# Mutating a nanobody against an HxlR family regulator

A tyrosine on a helix, with a broad ring to pack against and a hydroxyl for hydrogen bonds, was the landmark of this binding site. It belonged to the target, an HxlR family transcriptional regulator from Halobacteria, and the binder was a nanobody. All the structures and binding effects described here came from a structure prediction model, not from laboratory tests.

Target sequence: MNRSDETESPQTPEQSTAAPPDLDSHAVVEAHLDLLDDVPHIDETPEELHTTVCELLDLVTNAHAMAILYFLFCERRPVRFNELEDATGATPKVLSERLTELTDAELVSRHSYDEIPPHVEYEPTQKAKELDPAFQFLYAWAARYDLD

Starting nanobody: EVQLVESGGGLVQPGGSLRLSCAASGFKFSLFSLYWVRQAPGKGLEWVATIPAFLNVTYYVDSVKGRFTISRDNAKKSLYLQMNSLRAEDTAVYYCARALYPGHGDYRSVENVAYRGQGTLVTVSS

Here is the predicted structure of the unmutated complex.
Amino acid sequence: MNRSDETESPQTPEQSTAAPPDLDSHAVVEAHLDLLDDVPHIDETPEELHTTVCELLDLVTNAHAMAILYFLFCERRPVRFNELEDATGATPKVLSERLTELTDAELVSRHSYDEIPPHVEYEPTQKAKELDPAFQFLYAWAARYDLD
Amino acid sequence: EVQLVESGGGLVQPGGSLRLSCAASGFKFSLFSLYWVRQAPGKGLEWVATIPAFLNVTYYVDSVKGRFTISRDNAKKSLYLQMNSLRAEDTAVYYCARALYPGHGDYRSVENVAYRGQGTLVTVSS
Repeated sequence: MNRSDETESPQTPEQSTAAPPDLDSHAVVEAHLDLLDDVPHIDETPEELHTTVCELLDLVTNAHAMAILYFLFCERRPVRFNELEDATGATPKVLSERLTELTDAELVSRHSYDEIPPHVEYEPTQKAKELDPAFQFLYAWAARYDLD
Repeated sequence: EVQLVESGGGLVQPGGSLRLSCAASGFKFSLFSLYWVRQAPGKGLEWVATIPAFLNVTYYVDSVKGRFTISRDNAKKSLYLQMNSLRAEDTAVYYCARALYPGHGDYRSVENVAYRGQGTLVTVSS
């Protein structure tokens, strides 16, 4: 039988906000192990890894940085500067600075086309896409807790 | 206990206007993308409009573009749908809805809709 009776429920399967969704920990661990198996072993100390995480956090907490990444993930196509400006509400100066920082960190790709007028588009890199589940988890956590 | 309560539906003639409201409680309203979805008699659920939490862009199904305006008031924990130039095909039960998680998703479908209220009926009839 089937698909439902319709909407048998006006709510999705998860009705409570008291606990986070039950992530399949085996699937999460297996995905990380597969990623590690696919990259060269990196011989870094825990302090070097911590520094990288802190640098990432500094970058994505700058004004509008997360909004830029979220818009790019959701549009799933290259977008122009003015689309990002409209979507984020950032001033052109701030948006340009953030895009430069994200591009330098290889979280955003900037594509320039030889046209008149010049045509520039932005899209997320694979490096950025691999971080999206972690960002979604942080927002899910923040929906449940405060830092008071 | 996420709660979403829609209001403002009713009977209206073609070409008329209605404003739907949705009062929300039980979650951090400002963190979530919010949706209006509708279900016409005998049909499945159809996505209508989305207002993301952290973006200034709003999204609409093509059939309502230019006629409907979604808005939100985070201080009042309220979501609105201004419906103008109504047509008979807009007749449906309208639901205020929230994504399961904060963050991004497909803003143009019902796939990310997790919670919805009991709905408010809009009937567009001569």

Residues are numbered sequentially along each chain, not by an antibody scheme, which makes that tyrosine Y70. At the start, the binder's CDR1 loop lay against target A142 and A143, and its CDR2 covered target Y70, F71 and A87. Its CDR3 reached from target C74 and E75 across to the helix carrying Y139.

## L55S

With the starting design as the baseline, predicted affinity decreased after L55S. This CDR2 leucine had rested against target A67, F71 and A87, a hydrophobic patch. Serine is short and polar, so it probably covered that patch poorly, though the model could not place the mutant with confidence. The leucine stayed.

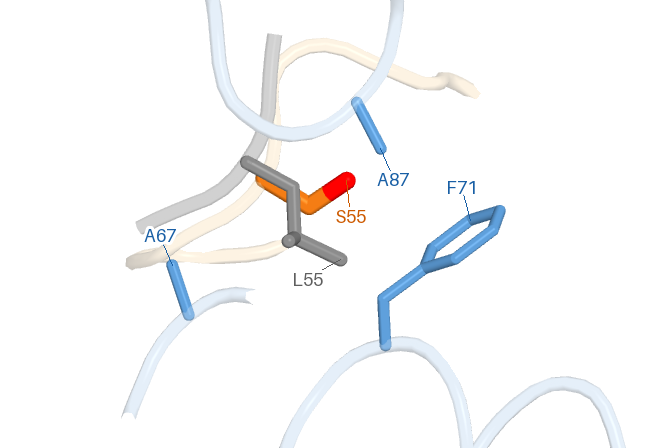
L55S with target A67, F71 and A87, showing the old side chain in gray, the new one in orange and the target's residues in blue. Only one of the repeated predictions is pictured each time, with dashes for its possible hydrogen bonds; a bond that most other predictions lack is treated as absent in the text.

## L100V

For L100V, the model expected binding to hold. Neither leucine nor the smaller valine made steady contact with the target from this CDR3 position. Elsewhere, binder L31 lost its packing against target A142, as did binder H104 against target Y70, at no apparent cost. The baseline was unchanged.

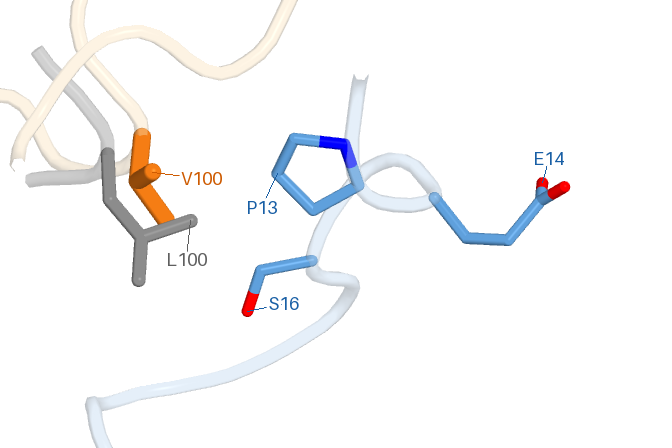
L100V with target P13, E14 and S16.

## R108Y

The R108Y mutant underperformed the baseline in predicted binding. The CDR3 arginine had formed a salt bridge with target E75, which a neutral tyrosine cannot do. Losing the charge is a plausible cause, but the mutant's modelled placement was too uncertain to show what the ring did instead. The arginine was kept.

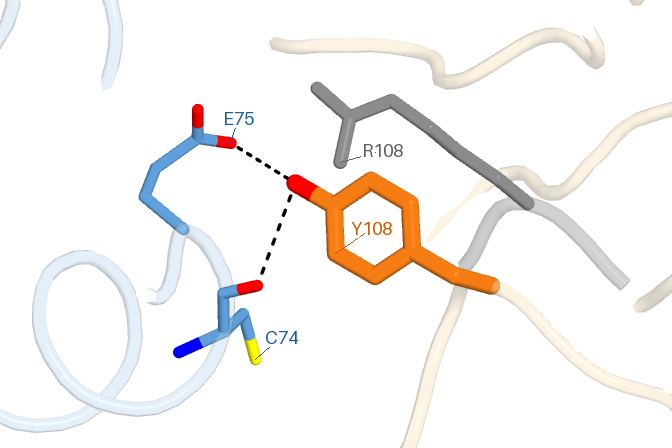
R108Y with target C74 and E75.

## A53P

The short version for A53P: better predicted binding. Alanine at this CDR2 position had no consistent contact, whereas proline packed against target Y70. Proline offers a small nonpolar ring that sits well on aromatic side chains, and it restricts the backbone, so either property may have helped. Although binder L55 lost touch with target A67, the mutant became the new baseline.

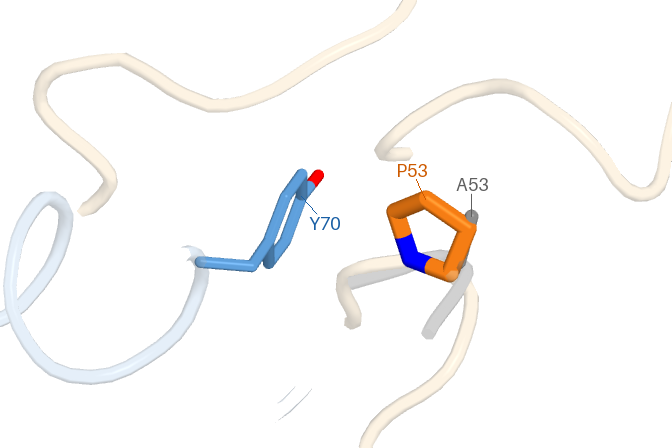
A53P with target Y70.

## F54L

All told, the F54L mutant was predicted to bind more weakly. The CDR2 phenylalanine had spanned target Y70 and Y139, while leucine reached only Y139. A backbone hydrogen bond between binder H104 and target Q136 also disappeared, though binder L55 regained target A67. Hydrophobicity alone seemed insufficient here, with the reach of a flat ring needed to bridge the tyrosines. The mutation was dropped.

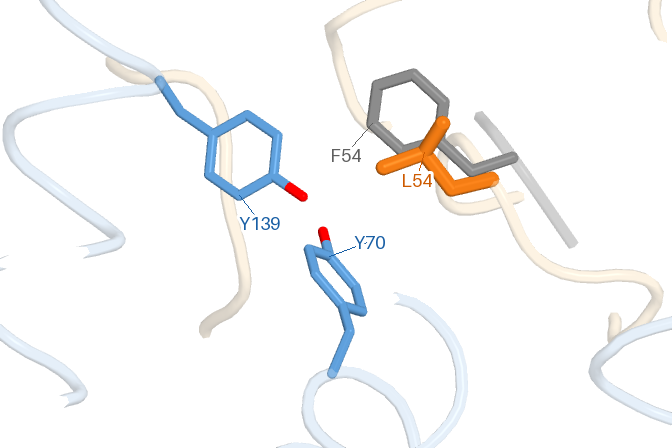
F54L with target Y70 and Y139.

## Y107P

The Y107P mutant gained affinity in the model. The CDR3 tyrosine had hydrogen-bonded to target Y70 and leaned on target C74, and proline kept only the C74 contact. Binder L55 picked up packing against target A67, as did binder N56 against target A87. Meanwhile, binder H104 left target C74, and binder R108 came near the like charge of target R77.

These mixed changes do not clearly explain the gain, though proline may have stiffened the loop in a useful shape. Y107P joined A53P in the baseline.

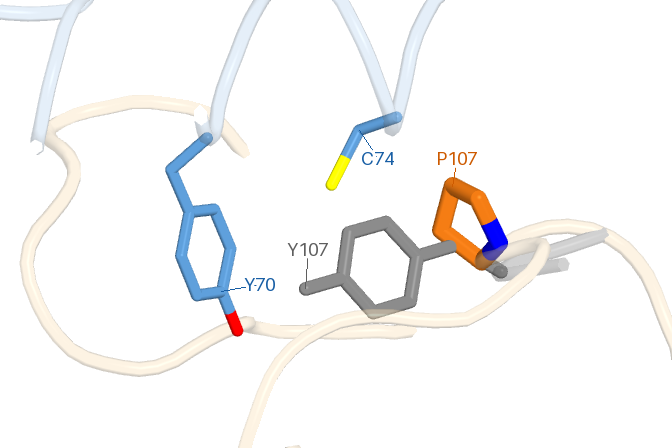
Y107P with target Y70 and C74.

## A114Y and Y115I

After A114Y and Y115I together, computed affinity stayed about level with the baseline. At the end of CDR3, the new Y114 lay against target A19 and P20, where alanine had made no steady contact. Binder position 115 traded packing against target P13 for a backbone hydrogen bond with target T17.

The binder also shifted, and its Y101 met target P21. These new contacts near the target's N terminus brought no net benefit, and neither mutation was carried forward.

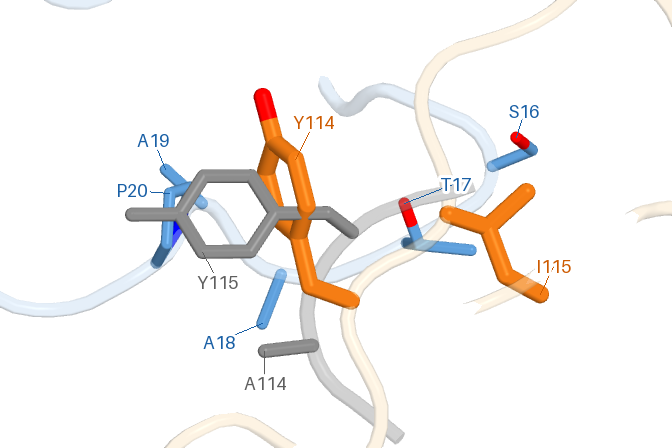
A114Y and Y115I with target S16 through P20, the old binder laid onto the new pose.

## L100D

For L100D, the model expected binding to stay much the same. The binder's leucine only grazed target P10, and aspartate found no lasting partner. Since both valine and a charged side chain were tolerated, this position probably contributed little to the interface. The baseline kept its leucine.

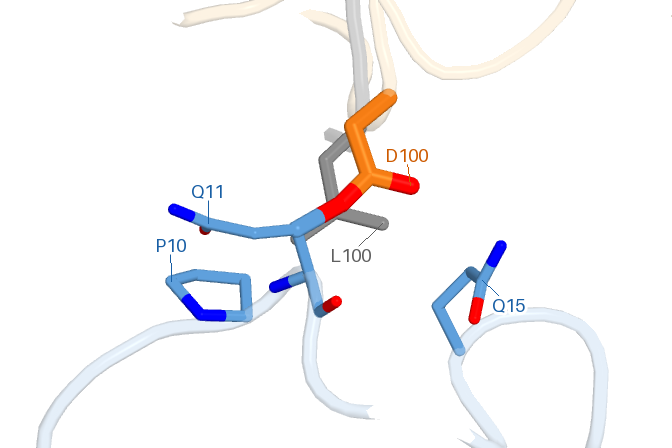
L100D with target P10, Q11 and Q15.

## Y59H

The Y59H mutant's predicted binding fell far short of the baseline's. The CDR2 tyrosine had both packed against target E75 and hydrogen-bonded to it, but histidine hardly reached that residue. Histidine can donate a hydrogen bond too, so the likely problem was its shorter length. New packing by binder L55, P102 and H104, against target A87, A143 and Q136 respectively, did not compensate. The tyrosine stayed.

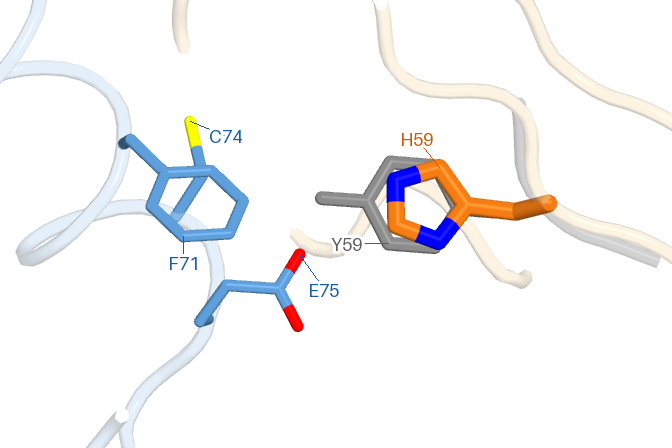
Y59H with target F71, C74 and E75.

## P53V

The short version for P53V: likely worse binding, according to the model. Valine still touched target Y70, but its binder neighbour F54 no longer did. Binder L31 and H104 also lost target A142 and D132 respectively, while new contacts included a hydrogen bond from binder R108 to the backbone of target C74.

Proline had now outranked both alanine and valine, suggesting that its shape or backbone constraint mattered beyond simply touching the target's tyrosine. It remained in the baseline.

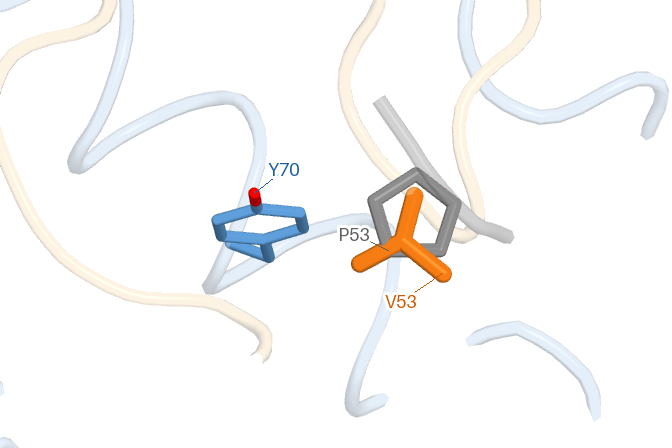
P53V with target Y70.

## P52I

All told, the P52I mutant bound more weakly in the prediction. This CDR2 proline had only brushed target Y70. Isoleucine packed against it, but the binder shifted and its P53 lost that same ring. The backbone hydrogen bond between binder H104 and target Q136 went too, while binder N56 and R108 gained bonds to the backbone of target D86 and C74. The bulkier side chain may have won its contact at its neighbour's expense, and it was not kept.

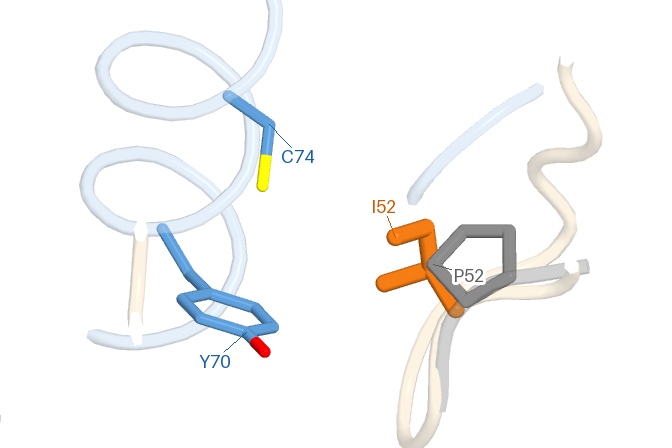
P52I with target Y70 and C74.

## F32W

The F32W mutant roughly kept its predicted affinity. In CDR1, phenylalanine had rested on target A143, which the larger tryptophan only skimmed. An alanine offers little surface, so there was probably little for a bigger ring to gain. The baseline retained phenylalanine.

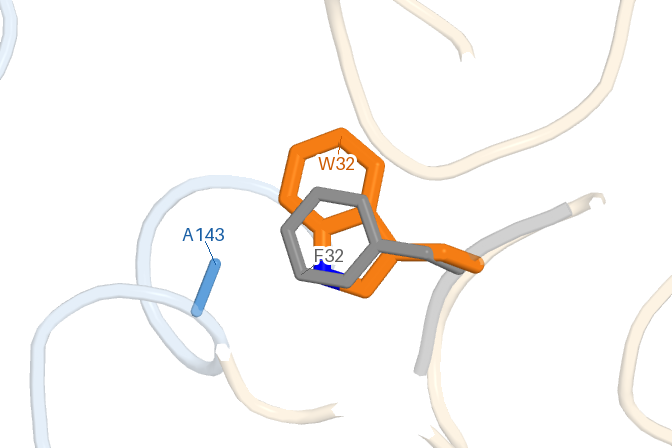
F32W with target A143.

## L55Y

Relative to the baseline, modelled affinity was maintained after L55Y. The binder's leucine had contacted target A67, Y70 and F71. Tyrosine kept the aromatic partners and exchanged A67 for target C74 and A87, while binder P53 came off target Y70. Taken with the serine result, this suggested that the position needed a sizeable nonpolar surface, either aliphatic or aromatic. Leucine stayed in place.

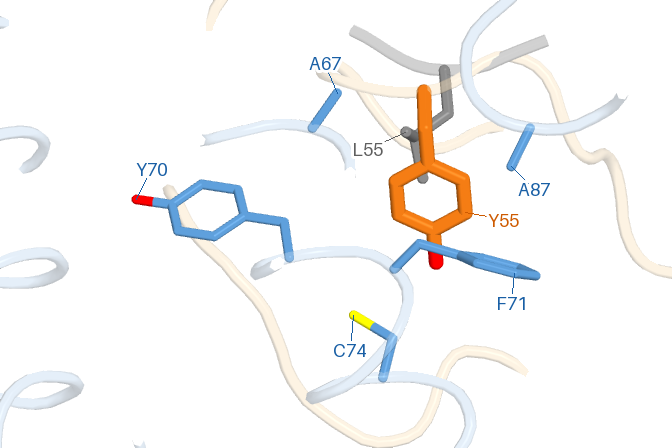
L55Y with target A67, Y70, F71, C74 and A87.

## S33E and G103F

For S33E with G103F, the model expected binding to rise. In CDR1, serine had scarcely met target Y70, whereas the longer glutamate lay against it and formed a hydrogen bond. In CDR3, glycine's backbone hydrogen bond to target Y70 gave way to a phenylalanine ring nestled among target Y70, F135, Q136 and Y139.

Binder P52 and Y101 gained packing against target Y70 and A140 respectively, and binder N56 bonded to the backbone of target D86. In exchange, binder H104 left target Y70 and F73, and binder L31 left target A142.

Filling an aromatic hollow and giving the tyrosine's hydroxyl a carboxylate partner could each have helped, but neither mutation was tested alone. Both entered the baseline.

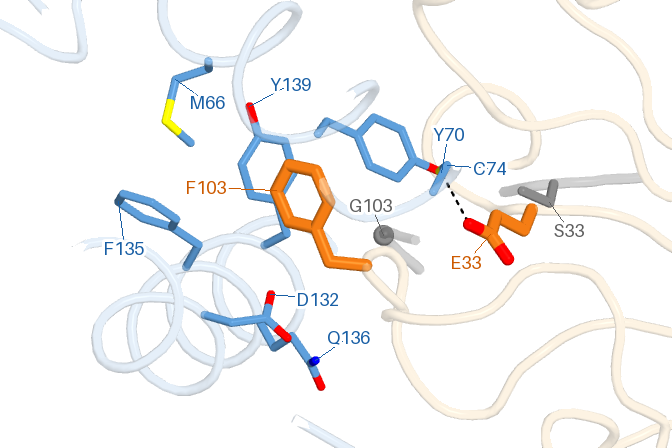
S33E and G103F with target residues including Y70, F135, Q136 and Y139.

## L31N and D106P

The mutant carrying L31N and D106P underperformed the baseline in predicted binding by a wide margin. In CDR1, the polar asparagine lost leucine's contact with target A143. In CDR3, proline kept aspartate's packing against target R76 and added target C74.

The binder shifted, and its K28, E33 and P107 lost their packing against target A143, Y70 and C74 respectively. The cause could have been the missing hydrophobic contact, the strain of adjacent prolines, or both. Neither mutation was kept.

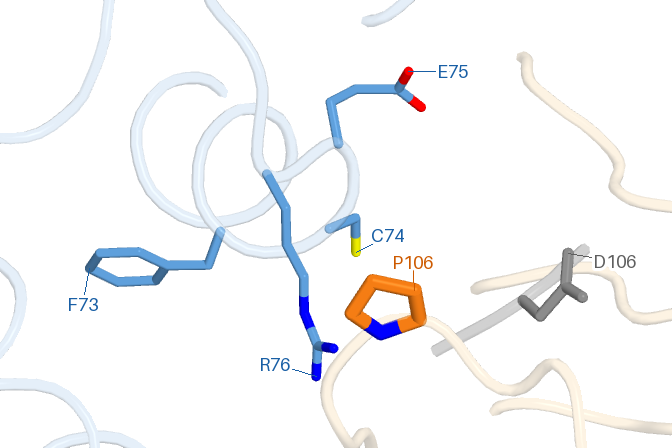
D106P with target F73, C74, E75 and R76.

## The design with S33E, A53P, G103F and Y107P

The best design combined S33E, A53P, G103F and Y107P. Its predicted binding was far better than that of the starting nanobody, and the model was moderately confident in the interface.

Final nanobody: EVQLVESGGGLVQPGGSLRLSCAASGFKFSLFELYWVRQAPGKGLEWVATIPPFLNVTYYVDSVKGRFTISRDNAKKSLYLQMNSLRAEDTAVYYCARALYPFHGDPRSVENVAYRGQGTLVTVSS

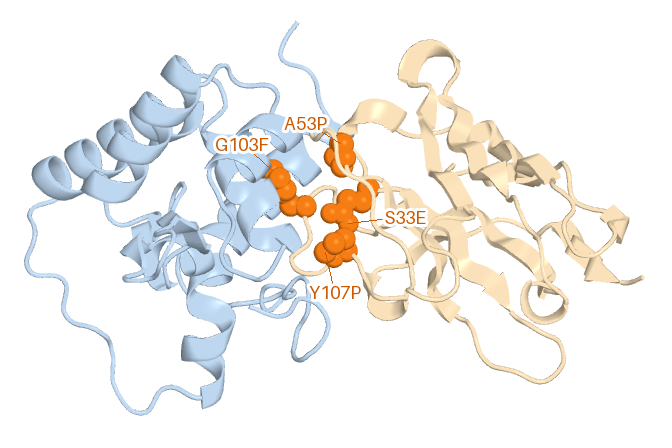
The whole final complex, with the target in pale blue, the binder in pale orange and the side chains that differ from the start as orange spheres.

## What this target wants from a binder

The predictions favored surrounding target Y70. Binder P52, P53 and L55 lay against it, F54 and F103 bridged it to target Y139, and E33 supplied a hydrogen bond, although E33 and F103 were only assessed together. Position 53 did best with proline, 54 with an aromatic ring and 55 with a large, mostly nonpolar side chain.

Beside that core, the model favored binder Y59 reaching target E75, and binder P107 against target C74. It also preferred arginine to tyrosine at binder position 108, where the initial salt bridge with target E75 had become a hydrogen bond to the backbone of target C74 in the final design. At the other edge, binder K28, L31 and F32 covered target A143, with K28 also pairing with target D146.

The mutations tried at binder positions 32, 100, 114 and 115 made little predicted difference. The predictions argued against shrinking binder F54 or L55 and against putting branched side chains in place of P52 or P53. They argued most strongly against shortening Y59 to histidine and against combining L31N with D106P.